Minibinder variants against the C-type lectin domain of lymphocyte antigen 75

The target is the C-type lectin domain of human lymphocyte antigen 75.

Target sequence: NDASSDKMCPPDEGWKRHGETCYKIYEDEVPFGTNCNLTITSRFEQEYLNDLMKKYDKSLRKYFWTGLRDVDSCGEYNWATVGGRRRAVTFSNWNFLEPASPGGCVAMSTGKSVGKWEVKDCRSFKALSICKK

Starting binder sequence: SREEELRRKAEREKREMDRLLKRFAENPKNRKNAEKALKIFDESLEKFKKTGSFKDFKFLIRMAKVVKEYVKSQ

Predicted starting complex, target first:
Amino acid sequence: NDASSDKMCPPDEGWKRHGETCYKIYEDEVPFGTNCNLTITSRFEQEYLNDLMKKYDKSLRKYFWTGLRDVDSCGEYNWATVGGRRRAVTFSNWNFLEPASPGGCVAMSTGKSVGKWEVKDCRSFKALSICKK
Amino acid sequence: SREEELRRKAEREKREMDRLLKRFAENPKNRKNAEKALKIFDESLEKFKKTGSFKDFKFLIRMAKVVKEYVKSQ
């Protein structure tokens, strides 16, 4: 019921429930490294996130960080995990000709290619964050 | 030397990429994407030419694969 869903994903704290997962958008635009290591492991999850981002960003001009980066600057992008282990990408949603640079961090657009993954400079580019739990 | 071998391989890849994207661009709907793909490939090639590093060579080959798969899917 609604009380059980609110306990799992407290809406007064900004969490939204989707299945057994909670998502929260953090409104500050920040460089990579302050986000929540968002992983995206299925088309279904990506589509939900696309909808969530579109509802949030009516301007369609903002970006949202994922937890994906190329730590060793070798062109190999992996999910950062709690505890420092890297997870290989199993589902991907790269934009046209991405990843186009080594050594970057990956954000999602809300523009005409909603949710497509693009490499951005980890320190100079600022984007919103989505956490999941 | 190993670096000389990688540079020869990169040159061969460049020639193949030029031929591929020229043919791809013969259809006008593909012209902009062919130009974008060539620019991105050439940037990775220029990086490798400057550094001579195996890391940059690997990225160049990875980029070539991305472009080839895209063209093939069209």

Every structure and binding call here comes from prediction, and none from measurement.

The first candidate, with binder edits E35→K and M63→K, is set against the starting design, and its predicted binding is inferior. The edits reverse a charge on helix 2 and replace a hydrophobic side chain on helix 3 with a charged one. Neither design docks convincingly, so contacts cannot apportion the loss. The starting design remains the incumbent.

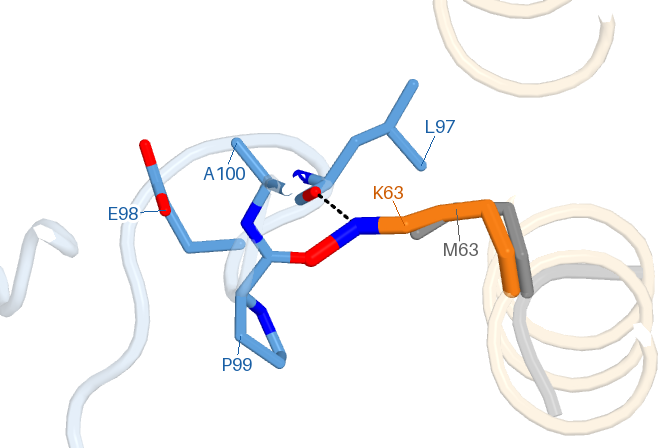
Binder edit M63→K beside target L97, E98, P99 and A100, with the old side chain gray, the new one orange and target residues blue. Dashes in these pictures mark polar contacts in a single prediction; the discussion ignores those that don't recur across predictions.

The next candidate carries K58→L on the binder, and its predicted affinity about matches the incumbent's. Trading a charge for a hydrophobic side chain here on helix 3 leaves the binding mode unresolved, and the edit is dropped.

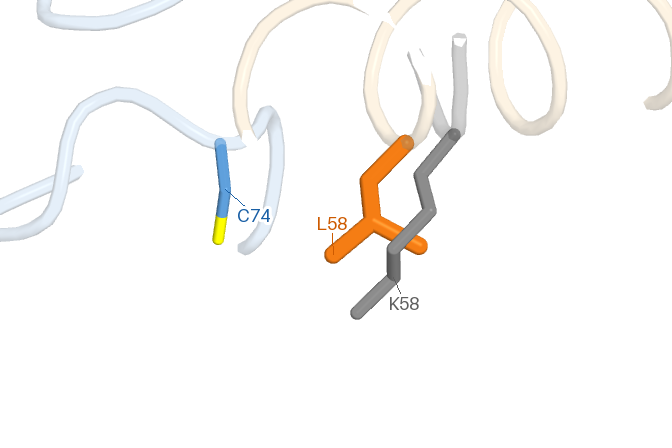
Binder edit K58→L near target C74.

With I40→V, affinity for the target is expected to stay put. The smaller helix 2 side chain grazes target L97, but the incumbent offers no reliable placement for comparison. I40 stays.

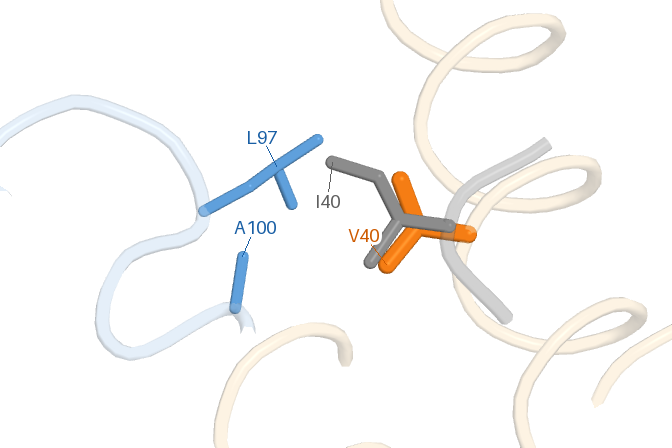
Binder edit I40→V with target L97 and A100.

M63→R, compared with the incumbent, is predicted to reduce affinity slightly. Neither design has a dependable docked position. Both candidates with a positive charge at binder position 63 lose ground, which hints that such a charge is unwelcome there, and M63 stays.

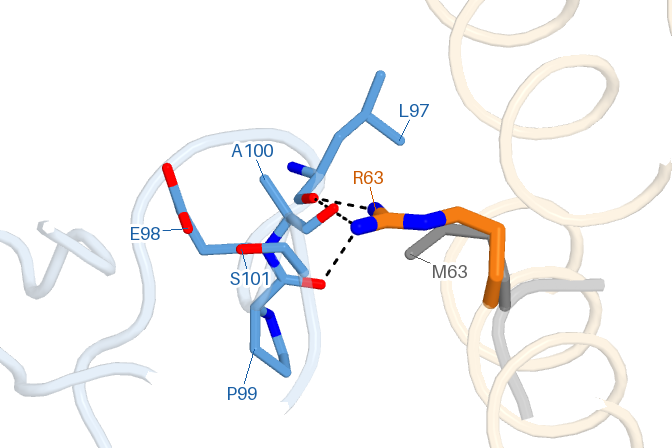
Binder edit M63→R beside target residues L97 through S101.

My read on V66→T is a slight gain in predicted affinity. The binder now settles onto the target, with T66 on helix 3 resting against target L97. Threonine keeps valine's branched shape while replacing a methyl with a hydroxyl, which may suit a partly exposed site, though no hydrogen bond appears to explain the gain. This candidate becomes the incumbent.

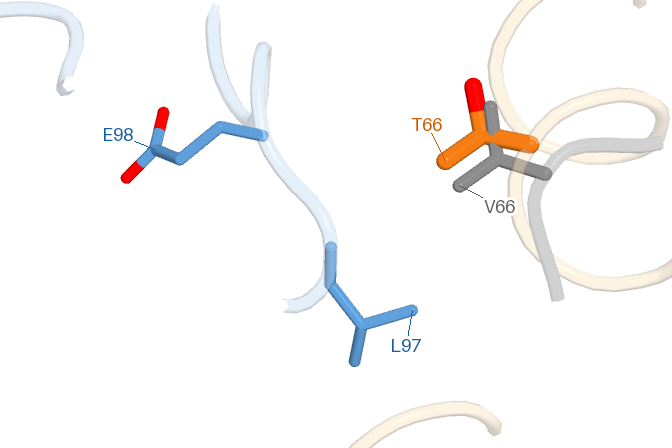
Binder edit V66→T with target L97 and E98.

Set against the incumbent, the candidate with N33→L and M63→W shows far superior predicted binding. On helix 2, N33 lay against target F96, whereas L33 only brushes target L97. On helix 3, M63 met only target A100, whereas W63 spreads across L97, P99 and A100. A broad indole ring plausibly covers this nonpolar stretch of loop better than methionine does, although the pairing prevents crediting either edit alone.

The surrounding contacts shift too. Binder K58 reaches target C74, while binder K36, I40 and F59 lose touch with target F96, L97 and G75, respectively. Both edits are carried forward.

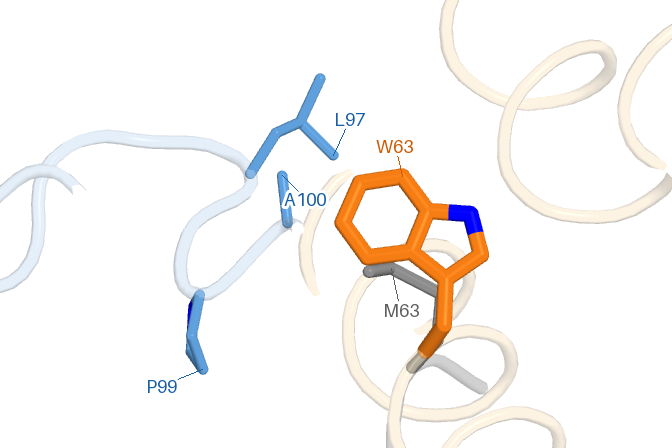
Binder edit M63→W with target L97, P99 and A100.

With K58→L and E69→K on the binder, computed affinity is about level with the incumbent's. Leucine leans on target C74 as lysine did, suggesting that this contact needs only a stretch of hydrocarbon. Position 69, also on helix 3, makes no lasting target contact with either charge. Neither edit is kept.

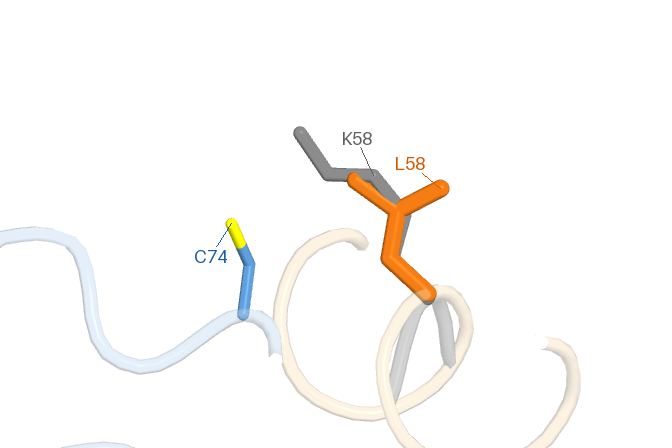
Binder edit K58→L beside target C74.

In the event of F59→M and R62→I, affinity is expected to fall sharply. In the incumbent's helix 3, F59 lies across target A100, S101 and P102. Binder R62 hydrogen-bonds to the backbone of target C74, rests on G75 and forms a salt bridge with E76. With both the aromatic ring and the charged group gone, the binder can no longer be placed reliably. Either loss could be responsible, and the incumbent stands.

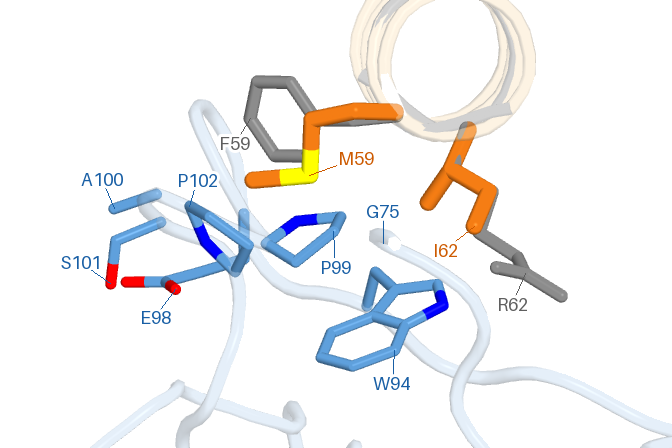
Binder edits F59→M and R62→I, with the old binder laid onto the new pose, near target G75, W94 and E98 through P102.

K55→Q, compared with the incumbent, is predicted to preserve affinity. Both side chains meet target C74 from helix 3, and binder R62 adds some packing against target E76. The charge at binder position 55 seems dispensable, but removing it brings no advantage, so K55 stays.

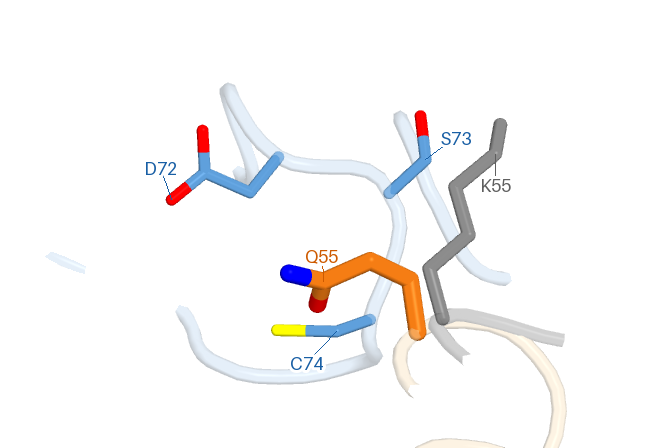
Binder edit K55→Q with target D72, S73 and C74.

For F59→Y with R62→N, my read is a large loss in predicted affinity. Y59 keeps contact with target S101 and P102, extends to C74 and G75, and hydrogen-bonds to the backbones of A100 and C74, the latter through its own backbone. The shorter N62 still bonds to the target C74 backbone but gives up G75 and the salt bridge to E76, which pairs with binder K58 instead. The new contacts apparently cannot make up for the missing arginine, or the tyrosine hydroxyl carries its own cost. Both edits are dropped.

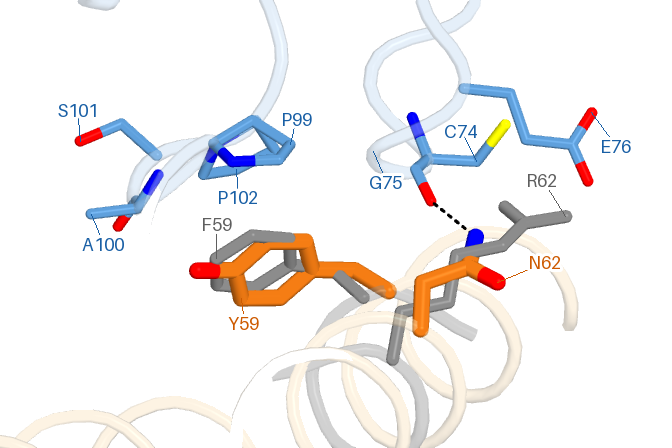
Binder edits F59→Y and R62→N with target C74 through E76 and P99 through P102.

When the candidate with R8→K and L33→N is set against the incumbent, its modelled binding is superior. Position 8 on helix 1 has no persistent target contact before or after. The restored N33 sits against target L97, which leucine only skimmed. That makes position 33 the likelier source of the gain, though R8→K cannot be excluded, and it suggests that W63 drove the earlier large improvement. This candidate becomes the incumbent.

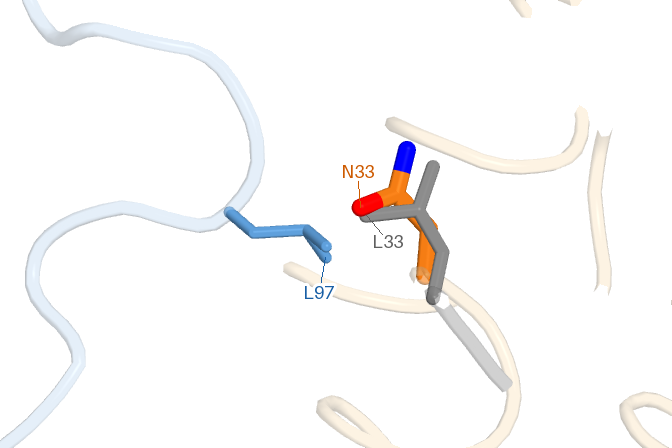
Binder edit L33→N beside target L97.

The candidate bearing K55→I and Y70→W has lower predicted affinity than the incumbent. I55 adds target S73 to the existing C74 contact, and W70, farther along helix 3, meets target F96 and L97 as tyrosine did. Binder R62 gains packing against target E76, but binder N33 loses target L97. The bulkier ring may crowd that end of the interface, although the isoleucine could also contribute. Neither edit is kept.

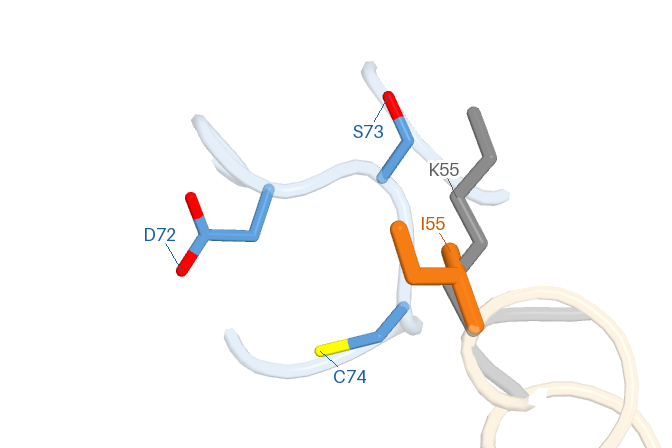
Binder edit K55→I with target D72, S73 and C74.

Given R62→N and Y70→V, affinity is expected to decrease. N62 again retains only the hydrogen bond to the target C74 backbone, leaving target E76 to binder K58. V70 still touches target F96 and L97, and binder N33 and Q74 now pack against that phenylalanine, but binder T66 loses target L97. Shortening both side chains seems to cost more than their neighbours recover, and the incumbent holds.

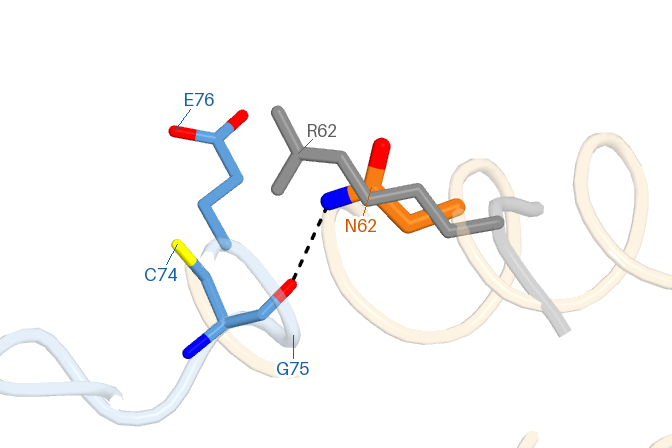
Binder edit R62→N with target C74, G75 and E76.

Y70→L, compared with the incumbent, is predicted to reduce affinity greatly. Leucine reaches the same target residues, F96 and L97, yet binder T66 again parts from target L97. New packing of binder K36 against target L97 and binder R62 against target E76 does not compensate. This lone edit shows that the tyrosine matters, perhaps because its flat ring fits the hydrophobic pair particularly well. The contacts do not explain why the loss exceeds that of the candidate containing V70. Y70 stays.

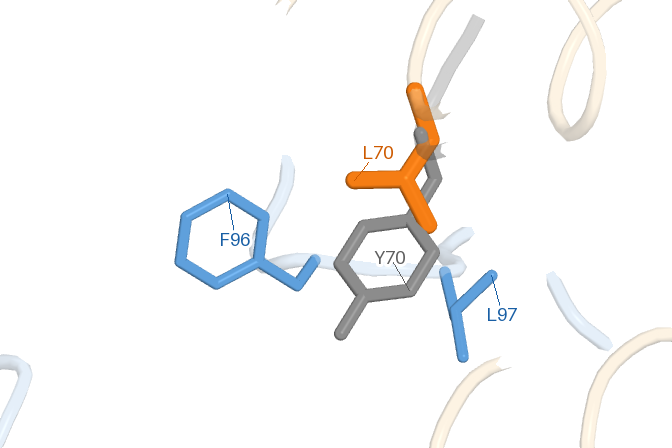
Binder edit Y70→L with target F96 and L97.

I read F59→L with T66→W as a large loss in computed affinity. In the incumbent, F59 covers target A100 through P102 and shares a backbone hydrogen bond with target C74, while T66 meets target L97. The candidate has no trustworthy binding mode. Leucine may cover the loop poorly, or tryptophan may be too large for threonine's place, and both edits are dropped.

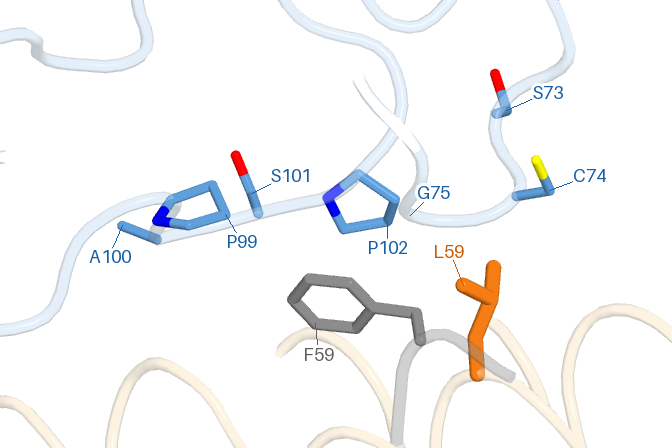
Binder edit F59→L with target S73 through G75 and P99 through P102.

The candidate with binder edits K55→S and S73→I is set against the incumbent, and their predicted binding is essentially indistinguishable. S55 keeps contact with target C74 and adds a hydrogen bond to the backbone of target D72. At the end of helix 3, I73 presses against target F96, which the serine scarcely reached, and binder R62 gains packing against target E76. These additions may be too peripheral to matter, and the incumbent is unchanged.

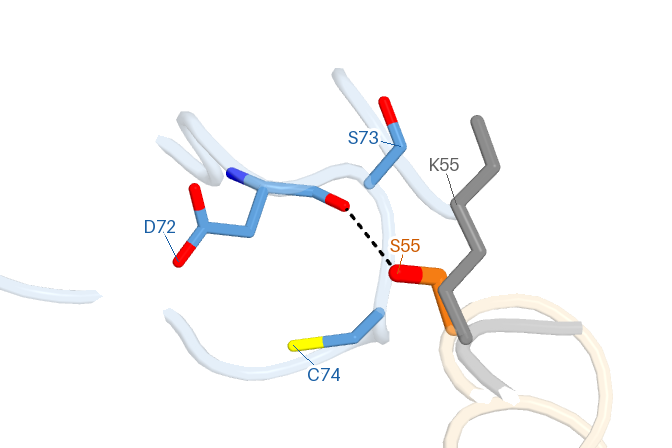
Binder edit K55→S with target D72, S73 and C74.

With K58→L and F59→T on the binder, predicted affinity drops far below the incumbent's. K58 had met target C74, and F59 had linked that residue with target A100 through P102, but now the whole placement is uncertain. Because K58→L made little difference earlier, the likelier cause is that a small threonine cannot replace the phenyl ring. Neither edit is carried forward.

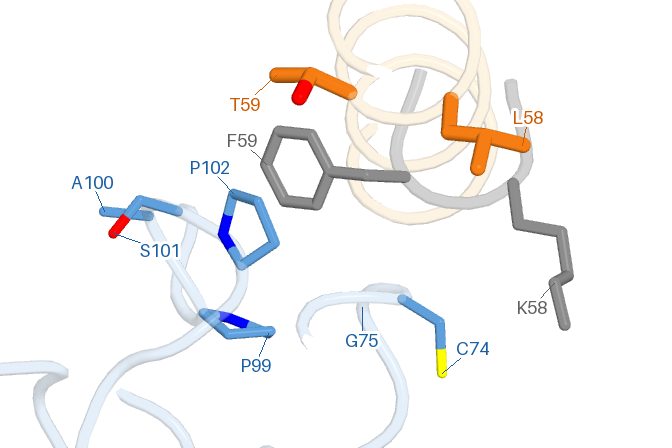
Binder edits F59→T and K58→L with target C74, G75 and P99 through P102.

In the event of R62→V, affinity is expected to decrease. Valine keeps the contact with target G75, but its side chain can neither hydrogen-bond to the target C74 backbone nor pair with E76. Binder K58 takes over the salt bridge and binder T66 gains contact with target E98, without making up the difference. This edit isolates the arginine, whose value probably lies in combining reach, charge and hydrogen bonding. R62 stays.

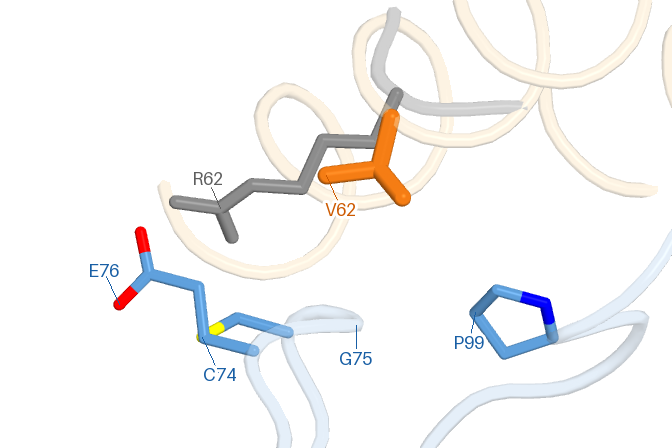
Binder edit R62→V with target C74, G75, E76 and P99.

T66→N with Q74→F, compared with the incumbent, is predicted to reduce affinity severely. N66 exchanges packing against target L97 for a hydrogen bond to the backbone of target E98. At the binder's C-terminus, Q74 lightly touched target F96, while F74 finds no stable partner. Binder F59 also loses its backbone hydrogen bond to target C74. The more central position 66 is the likelier cause, though the edits are not separated, and both are dropped.

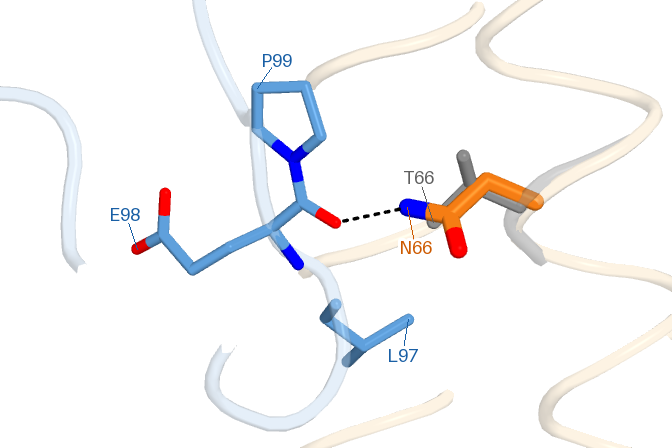
Binder edit T66→N with target L97, E98 and P99.

The best design overall is the standing incumbent, which differs from the start by R8→K, M63→W and V66→T, with position 33 back at asparagine. It is predicted to bind far better than the start, through a confidently modelled interface.

Final binder sequence: SREEELRKKAEREKREMDRLLKRFAENPKNRKNAEKALKIFDESLEKFKKTGSFKDFKFLIRWAKTVKEYVKSQ

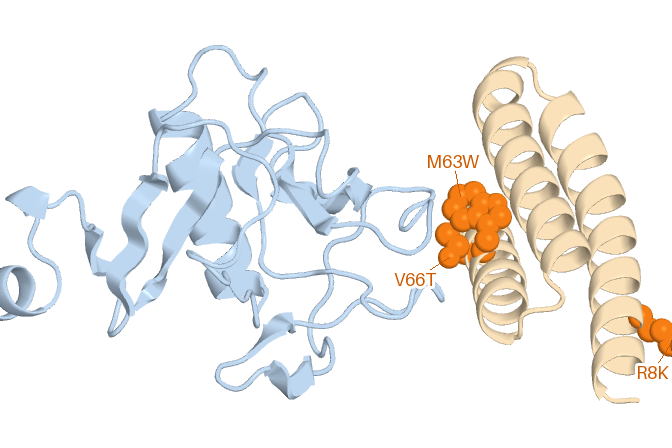
The whole final complex, with the target pale blue, the binder pale orange and the side chains that differ from the start as orange spheres.

The predictions favor a binder that lays helix 3 across two target loops, D72 through E76 and F96 through P102. At the first loop, they favor a long, positively charged arginine at binder position 62, engaging both the target C74 backbone and E76. Along the second, they favor aromatic rings: binder F59 over target A100 through P102, binder W63 over target L97, P99 and A100, and binder Y70 against target F96 and L97. The binder's compact T66 and its helix 2 residue N33 complete the packing around target L97. Single edits support R62, Y70 and, slightly, T66, while the case for F59, W63 and N33 rests on paired edits.

Binder positions 55 and 58 tolerate some substitution while keeping contact with target C74, and extra contacts at the edges bring no predicted gain. The predictions argue against a positive charge at binder position 63, a shorter neutral side chain at 62 and an aliphatic one at 70. Less directly, they also disfavor replacing F59, enlarging Y70 to tryptophan, or putting tryptophan or asparagine at 66, even where a new hydrogen bond appears.